The target is a bacterial methylated-DNA--protein-cysteine methyltransferase, or possibly one domain of it: MTAMLRLTFACPLGDLLLIATDTHLTGAFFTGQKTIPANAHQLRTGADAALLLEAQAQFEAYFAGRLQVFDLPMAPAGTPFQHDVWRQLCAIPFGERCTYGQITARLGLAREHARAVGTAVGRNPISIAIPCHRVVGADGSLTGYAGGLPRKAALLRLEGHPAQVGARLPMPADPRQAALALAPA

The starting binder is a nanobody, numbered sequentially along its chain: QVQLQESGGGLVQAGGSLRLSCAASGRTISNYAMGWFRQAPGKEREFVATITSRRGKAYYTDSVKGRFTISRDNAKNTVYLQMNSLKPDDTAVYYCAADALGFLWRGHYDGVDYWGQGTQVTVSS

In silico complex, binder last:
């Protein structure tokens, strides 16, 4: 088992902690995020690790408006159900968004599973690159975000949405449009 | 639908070299992360190497770093694994993998969109 390394760098929304093996990114967390692994700050720094430096460069390019699609090998730890959910999140394009119900439907699940889907969305260990910030309530409410609602709103604004904490986003009415938002380009 | 077909496996002496090819059909692989995995008898399939879709960055498991090189030729719709300084421990069935989302990692998460059927590599002492 390859040892994990960490790298922290400053971004416009605060410090971002990256965690990776030699070959795959496994974590990206904003400082103070509850989901940070308990021993994360004890990991060895990988300041010269090629994968962590590449990941940092892509996050920096994203915040600078120069990158819309992350191109990183990722290995988020989780259950098979969580992985299915996170793959659906990765299919939501930059500048688009989906509801929890739409994600549930794409997984082939009945409506009553939407709470379980929402829980899995909130447990995403790789902020931004697995774009859980692109999932909102059916009424356009931001609902929640592991990095906090102000950061979710800021990420959505960066992606072209008129997002504000406490306000609702305009929501597409067409189910066909929602299905296209989940499909790969 | 993408179909992946590996070739180039075989028997080779320790210290030798072998080049695996993975030809894709059905769709172009230019938007897919591509990778190689291997499985020795009685062991779990393990990650060997990946090359990312857009930036073309390559990553290798420690046991092959410096000896193996993954590359892609989008014009030929093909991915290669150049294997140098082969050791008996490299003996395995080698599988090509493709994933549009980049989730090419060792067996714990089945996020791979397409698998090849495998090609046997045997390294004799």
């Amino acid at each position: 088992m390859t040892a994990m390394l960490r790298l922290t760098f400053a971004c416009p929304l605060g410090d971002l902690l990256l965690i990776a093996t030699d070959t795959h990114l496994t974590g990206a967390f904003f400082t103070g995020q509850k989901t940070i692994p308990a021993n994360a700050h004890q990991l060895r720094t990988g300041a010269d690790a090629a994968l962590l430096l590449e990941a940092q460069a892509q996050f920096e390019a994203y915040f600078a408006g120069r990158l819309q699609v992350f191109d990183l090998p990722m290995a988020p730890a989780g259950t098979p159900f969580q992985h299915d959910v996170w793959r659906q999140l990765c299919a939501i394009p930059f500048g688009e968004r989906c509801t929890y119900g739409q994600i549930t439907a794409r997984l082939g699940l009945a409506r009553e599973h939407a709470r379980a889907v929402g829980t899995a969305v909130g447990r995403n260990p790789i902020s931004i690159a697995i774009p859980c910030h692109r999932v909102v309530g059916a009424d356009g409410s931001l609902t929640g975000y592991a990095g906090g609602l102000p950061r979710k709103a800021a990420l959505l604004r960066l992606e072209g949405h008129p997002a504000q904490v406490g306000a609702r986003l305009p929501m597409p009415a067409d189910p066909r449009q929602a299905a296209l938002a989940l499909a790969p380009a | 639908q993408v179909q992946l077909q590996e070739s180039g496996g075989g028997l080779v002496q320790a210290g030798g070299s072998l080049r695996l090819s993975c030809a894709a059909s059905g769709r172009t692989i230019s938007n897919y992360a591509m990778g190689w995995f291997r499985q020795a008898p009685g062991k779990e399939r393990e990650f060997v190497a990946t090359i990312t879709s857009r930036r073309g960055k390559a990553y290798y498991t420690d046991s092959v770093k410096g000896r193996f090189t993954i590359s892609r030729d989008n014009a030929k719709n093909t991915v290669y694994l150049q294997m140098n300084s082969l050791k008996p421990d490299d003996t395995a069935v080698y599988y090509c993998a493709a994933d549009a989302l980049g989730f090419l990692w060792r067996g714990h998460y089945d996020g791979v969109d397409y698998w090849g059927q495998g090609t046997q590599v045997t390294v004799s002492s």

All structures here are computed, and the effect of each substitution is inferred from a model's score for the interface rather than measured.

What happens when the binder's CDR2 loop changes from R to I at position 54? The mutant is predicted to bind more weakly than the starting design. Both residues lie against the target's V69 and D71 and make a backbone hydrogen bond to D71, so the contacts alone do not explain the drop. One possibility is that arginine's positive charge helps near the acidic D71.

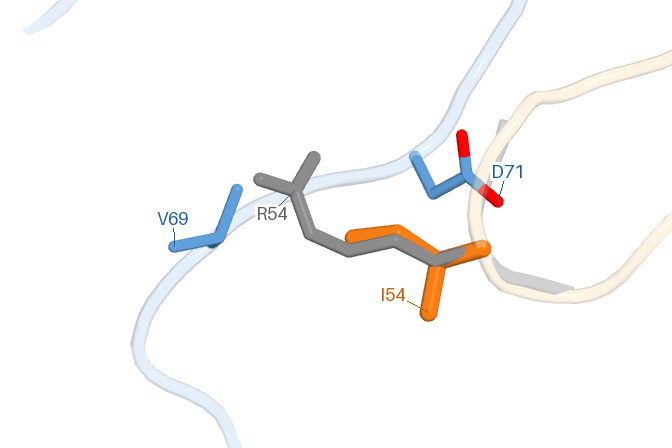
R to I at binder position 54 beside target V69 and D71, with the old side chain gray, the new one orange and the target's residues blue. Only one of the repeated predictions is pictured each time, with dashes for its possible hydrogen bonds; the text follows the consensus of the predictions, so the two can differ.

How does the starting design respond to R to K at position 55, also in CDR2? It scores far lower. The arginine forms a salt bridge with the target's E54, touches Q58 and D71, and hydrogen-bonds to D71 through its backbone. With lysine, the model cannot place the binder reliably. Charge alone seems insufficient, perhaps because lysine lacks arginine's broad, flat guanidinium group.

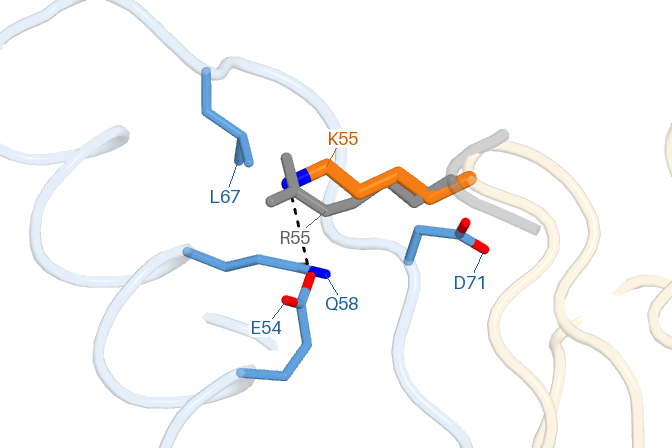
R to K at binder position 55, with target E54, Q58, L67 and D71.

What about R to S at position 54? The predicted effect is strongly negative. Arginine's contacts with the target's V69 and D71 give way to an uncertain binding mode. Serine and isoleucine both remove the charge, but serine also gives up most of the side chain's bulk, which may explain its larger penalty.

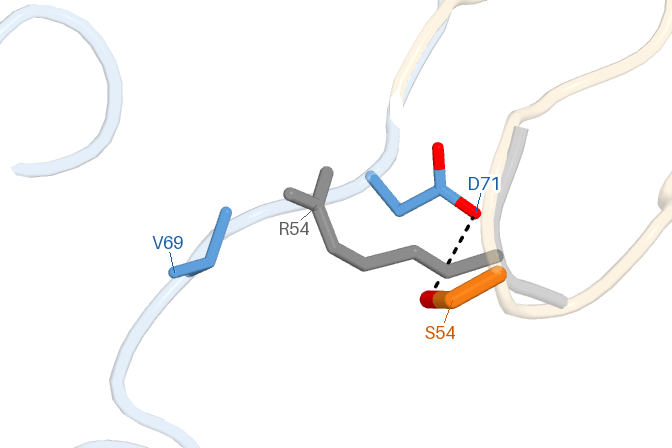
R to S at binder position 54, with target V69 and D71.

How does R to H at position 55 fare? This mutant is far inferior by the score, and the starting design remains the best design so far. No dependable complex emerges. Histidine is shorter and mostly uncharged, making it an unlikely salt-bridge partner for the target's E54. Together with the lysine result, this suggests a need for arginine's particular reach and shape.

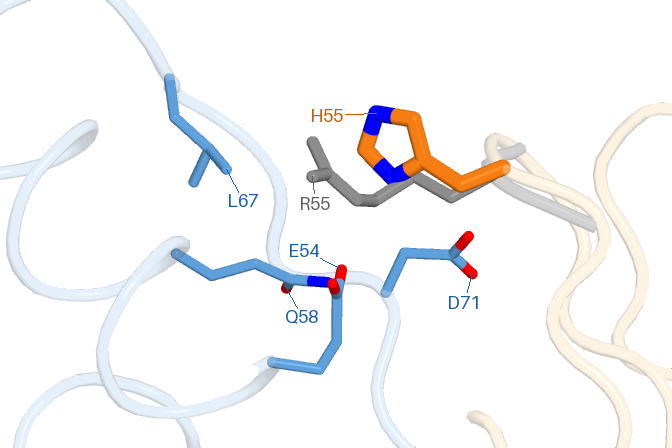
R to H at binder position 55, with target E54, Q58, L67 and D71.

In CDR3, what is the effect of L to D at position 101? The mutant is predicted to bind more tightly and becomes the best design so far. Leucine rests against R87 and C90 on a target helix. Aspartate keeps the C90 contact and forms a salt bridge with R87, which already pairs with the binder's D99 and D113. The gain probably comes from giving that arginine another oppositely charged partner.

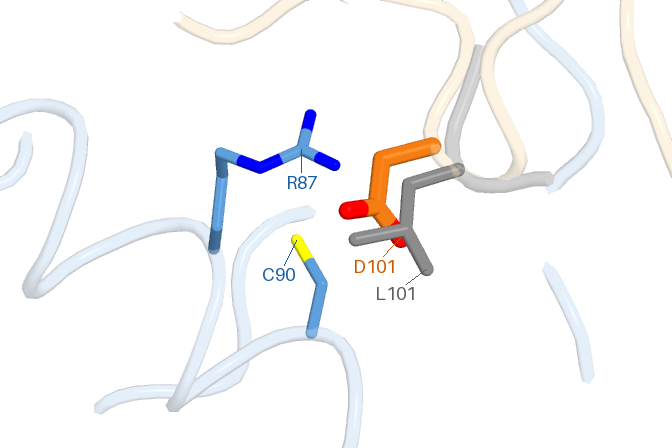
L to D at binder position 101, with target R87 and C90.

With D101 in place, what does S to K at position 53 in CDR2 do? It scores below the best design so far. Serine hydrogen-bonds to the target's D71 through both its backbone and its side chain, whereas lysine keeps only the backbone bond and forms no salt bridge. A new hydrogen bond from the binder's R106 to the target's T2 apparently does not compensate. A well-placed hydroxyl seems more useful here than a positive charge.

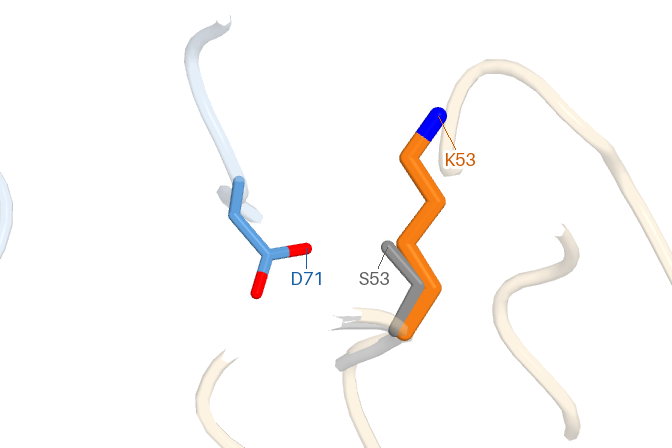
S to K at binder position 53, with target D71.

What follows from F to D at position 103 in CDR3? Predicted binding is much weaker. The phenylalanine nestles among the target's M74, P76, R87, C90 and I130, and with aspartate the model finds no convincing arrangement. Although R87 is close, these surroundings are mostly nonpolar, so trading a large ring for a small charged group probably sacrifices packing and carries a desolvation cost.

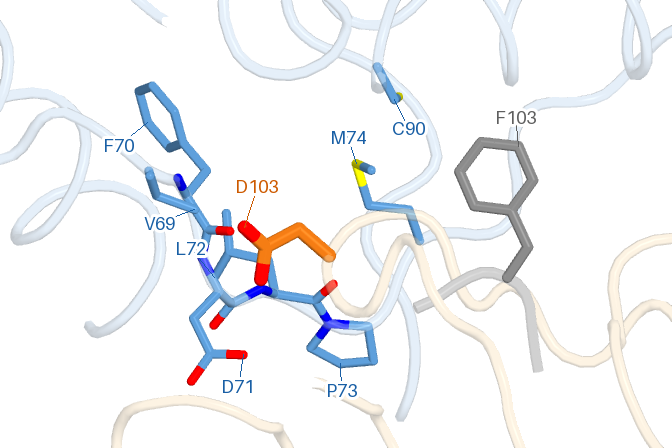
F to D at binder position 103, with the mutant laid onto the earlier design's pose and target V69 through M74 and C90 drawn.

How does V to S at position 112 in CDR3 compare? It is superior by the score and joins D101 in the best design so far. Valine only grazes the target's R87, while serine sits against it. The binder's D110 also gains a salt bridge to R87, as the backbone hydrogen bond from binder G111 to R87 disappears. The smaller, polar residue may let the loop settle more favorably around the arginine.

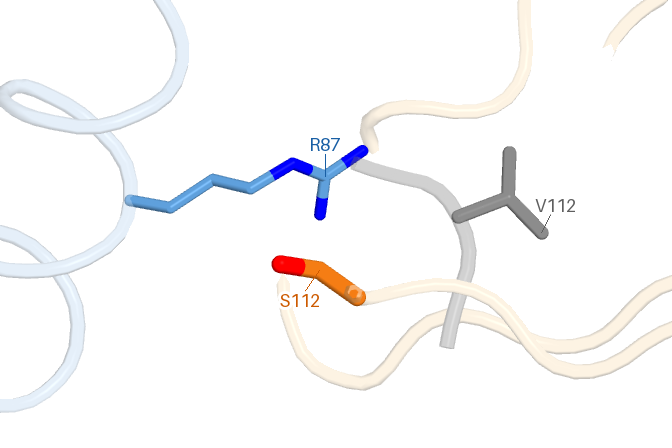
V to S at binder position 112 near target R87, with the old binder laid onto the new pose.

Starting from D101 and S112, what is the result of W to F at position 105 in CDR3? The predicted effect is positive, and F105 is carried forward. Tryptophan contacts the target's H24, A75 and H83. Phenylalanine keeps all of these and adds P76, suggesting that the smaller ring fits more snugly between the target's loops and the helix bearing H83.

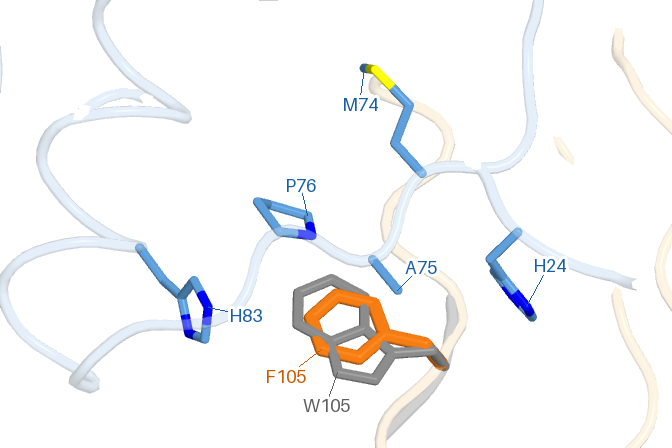
W to F at binder position 105, with target H24, M74, A75, P76 and H83.

What happens with G to W at position 102 in CDR3? The mutant scores far below the best design so far. Glycine makes a backbone-to-backbone hydrogen bond with the target's M74, whereas tryptophan loses it and merely brushes L72. Binder D101 loses its contacts with target R87 and C90, and binder T52 its contact with L72, although binder G111 regains its bond to R87. A side chain here probably obstructs the close approach of the two backbones.

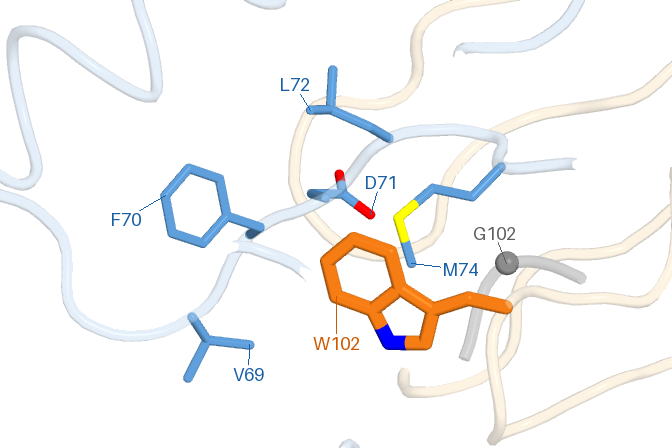
G to W at binder position 102, with target V69, F70, D71, L72 and M74.

And F to V at position 105? This mutant is predicted to bind much more weakly. Of phenylalanine's contacts with the target's H24, A75, P76 and H83, valine retains only A75. The neighboring binder R106 moves away from the like-charged target R87 but also loses a hydrogen bond to H83. Since phenylalanine outscores both tryptophan and valine, the site appears to suit a medium-sized ring.

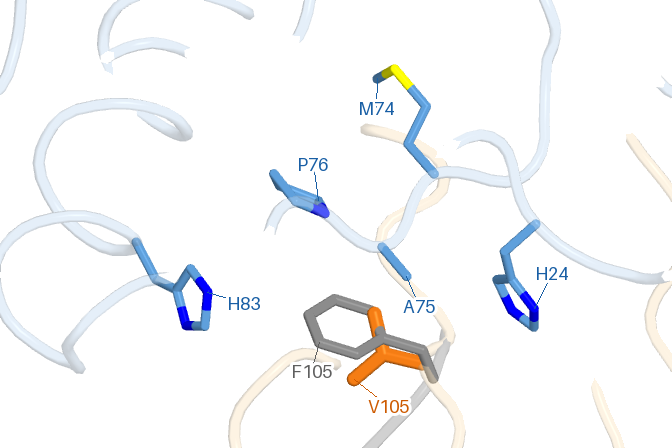
F to V at binder position 105, with target H24, M74, A75, P76 and H83.

What does D to E at position 99 in CDR3 do? It is far inferior by the score. Either acid forms a salt bridge with the target's R87, but with glutamate other contacts vanish: binder F105 with target H24, binder R106 with target H83, and binder S112 with target R87. The extra methylene may shift the loop, preserving the charge pair at its neighbors' expense.

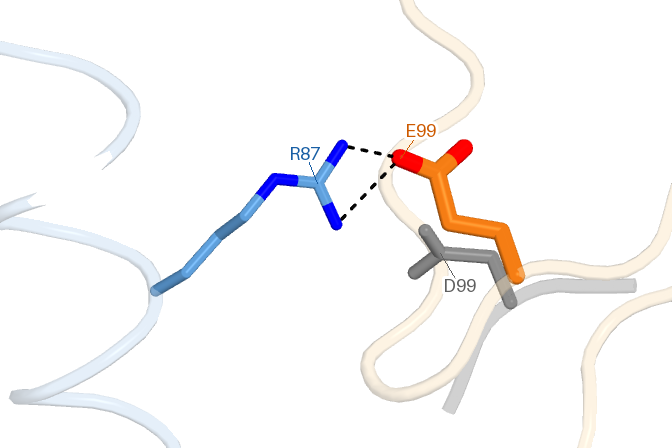
D to E at binder position 99, with target R87.

How does G to V at position 102 turn out? The predicted effect is strongly negative. Valine hardly reaches the target's M74, and the backbone hydrogen bond to that residue passes to binder L104. The binder's T52, R55 and F103 also lose packing against the target's L72, D71 and C90, respectively. As with tryptophan, the likely cause is too little room for a side chain, or a backbone shape that favors glycine.

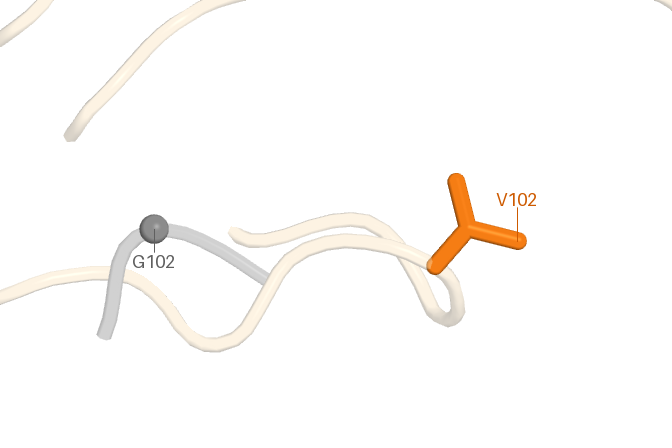
G to V at binder position 102, with the old binder laid onto the new pose and no target residue close enough to draw.

What about S to F at position 112? The mutant scores far lower. Serine lies against the target's R87, but with phenylalanine the binder's placement becomes uncertain. Serine outscores both valine and phenylalanine here, which suggests that nonpolar bulk crowds the acidic binder residues gathered around R87.

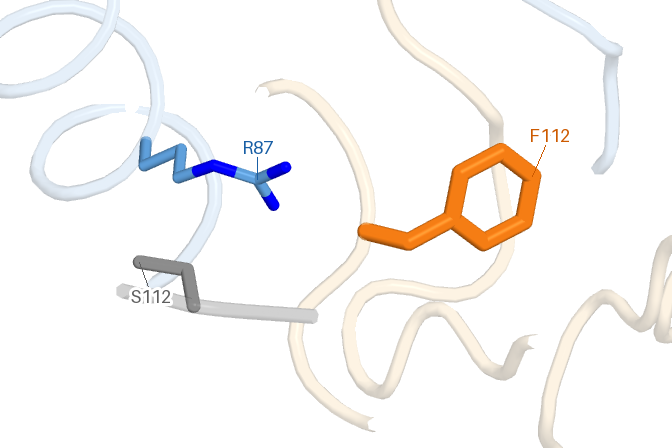
S to F at binder position 112 near target R87, with the mutant laid onto the earlier design's pose.

In CDR2, what is the effect of T to I at position 50? The score is essentially unchanged, so the best design so far keeps its threonine. Isoleucine makes fuller contact with the target's P73, which threonine only skims, and binder R106 no longer sits near the like-charged target R87. Both changes look favorable, so the contacts do not account for the lack of gain.

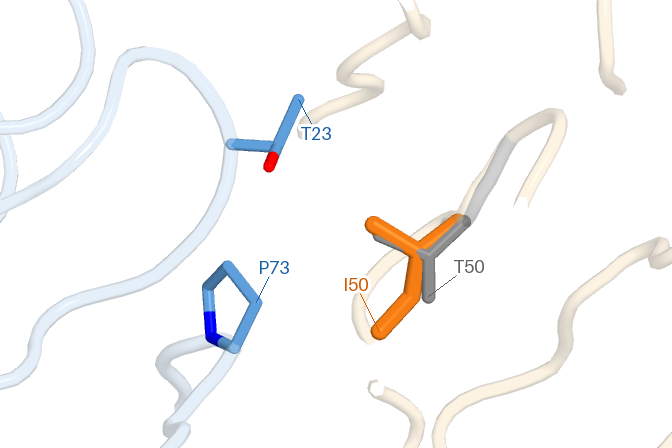
T to I at binder position 50, with target T23 and P73.

How does L to F at position 104 in CDR3 fare? Predicted binding is much weaker. The backbone hydrogen bond to the target's H24 survives, and binder T50 gains packing against target P73. However, the binder's T52, F105 and R106 lose their contacts with the target's L72, H24 and H83, respectively. The larger ring may nudge its neighbors out of position.

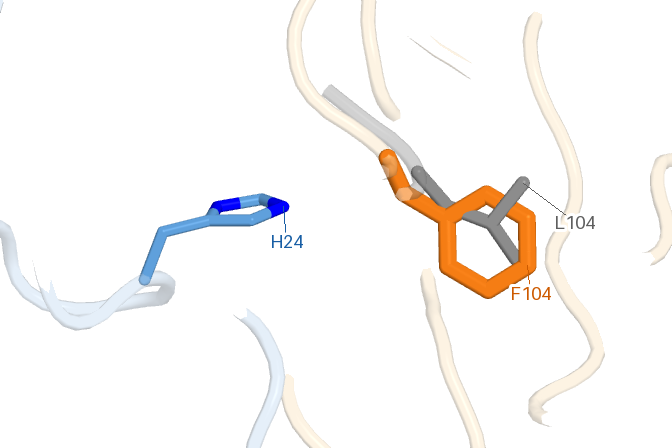
L to F at binder position 104, with target H24.

The best design overall combines L to D at position 101, W to F at position 105 and V to S at position 112. It scores far above the starting design and has a confidently predicted interface. Its sequence is: QVQLQESGGGLVQAGGSLRLSCAASGRTISNYAMGWFRQAPGKEREFVATITSRRGKAYYTDSVKGRFTISRDNAKNTVYLQMNSLKPDDTAVYYCAADADGFLFRGHYDGSDYWGQGTQVTVSS

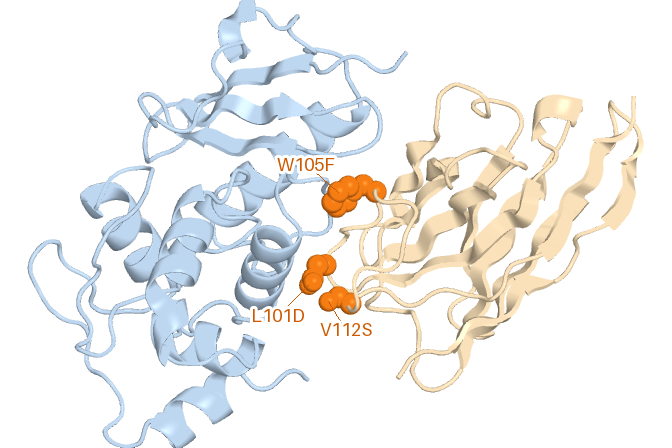
The whole final complex, with the target pale blue, the binder pale orange and the side chains that differ from the start as orange spheres.

The predictions favor a binder that engages this target through both CDR2 and CDR3. In CDR2, the target's acidic D71 and E54 are best met by a hydrogen-bonding serine at binder position 53 and arginines at 54 and 55, while position 50 tolerates threonine or isoleucine. In CDR3, the target's R87 is best surrounded by short acids, with aspartates at 99 and 101 joining D110 and D113, and by a small serine at 112. Between these charged regions, the models prefer glycine at 102 for backbone pairing with target M74, phenylalanine at 103 for the mostly nonpolar patch around M74, C90 and I130, leucine at 104, and phenylalanine at 105 between target H24, P76 and H83.

The predictions argue against replacing either CDR2 arginine, putting lysine at 53, lengthening the acid at 99, adding a side chain at 102, placing an acid at 103, adding bulk at 104 or 112, and shrinking 105 to valine. Matching charge appears to help this target's binders only when the side chain's size and shape also fit.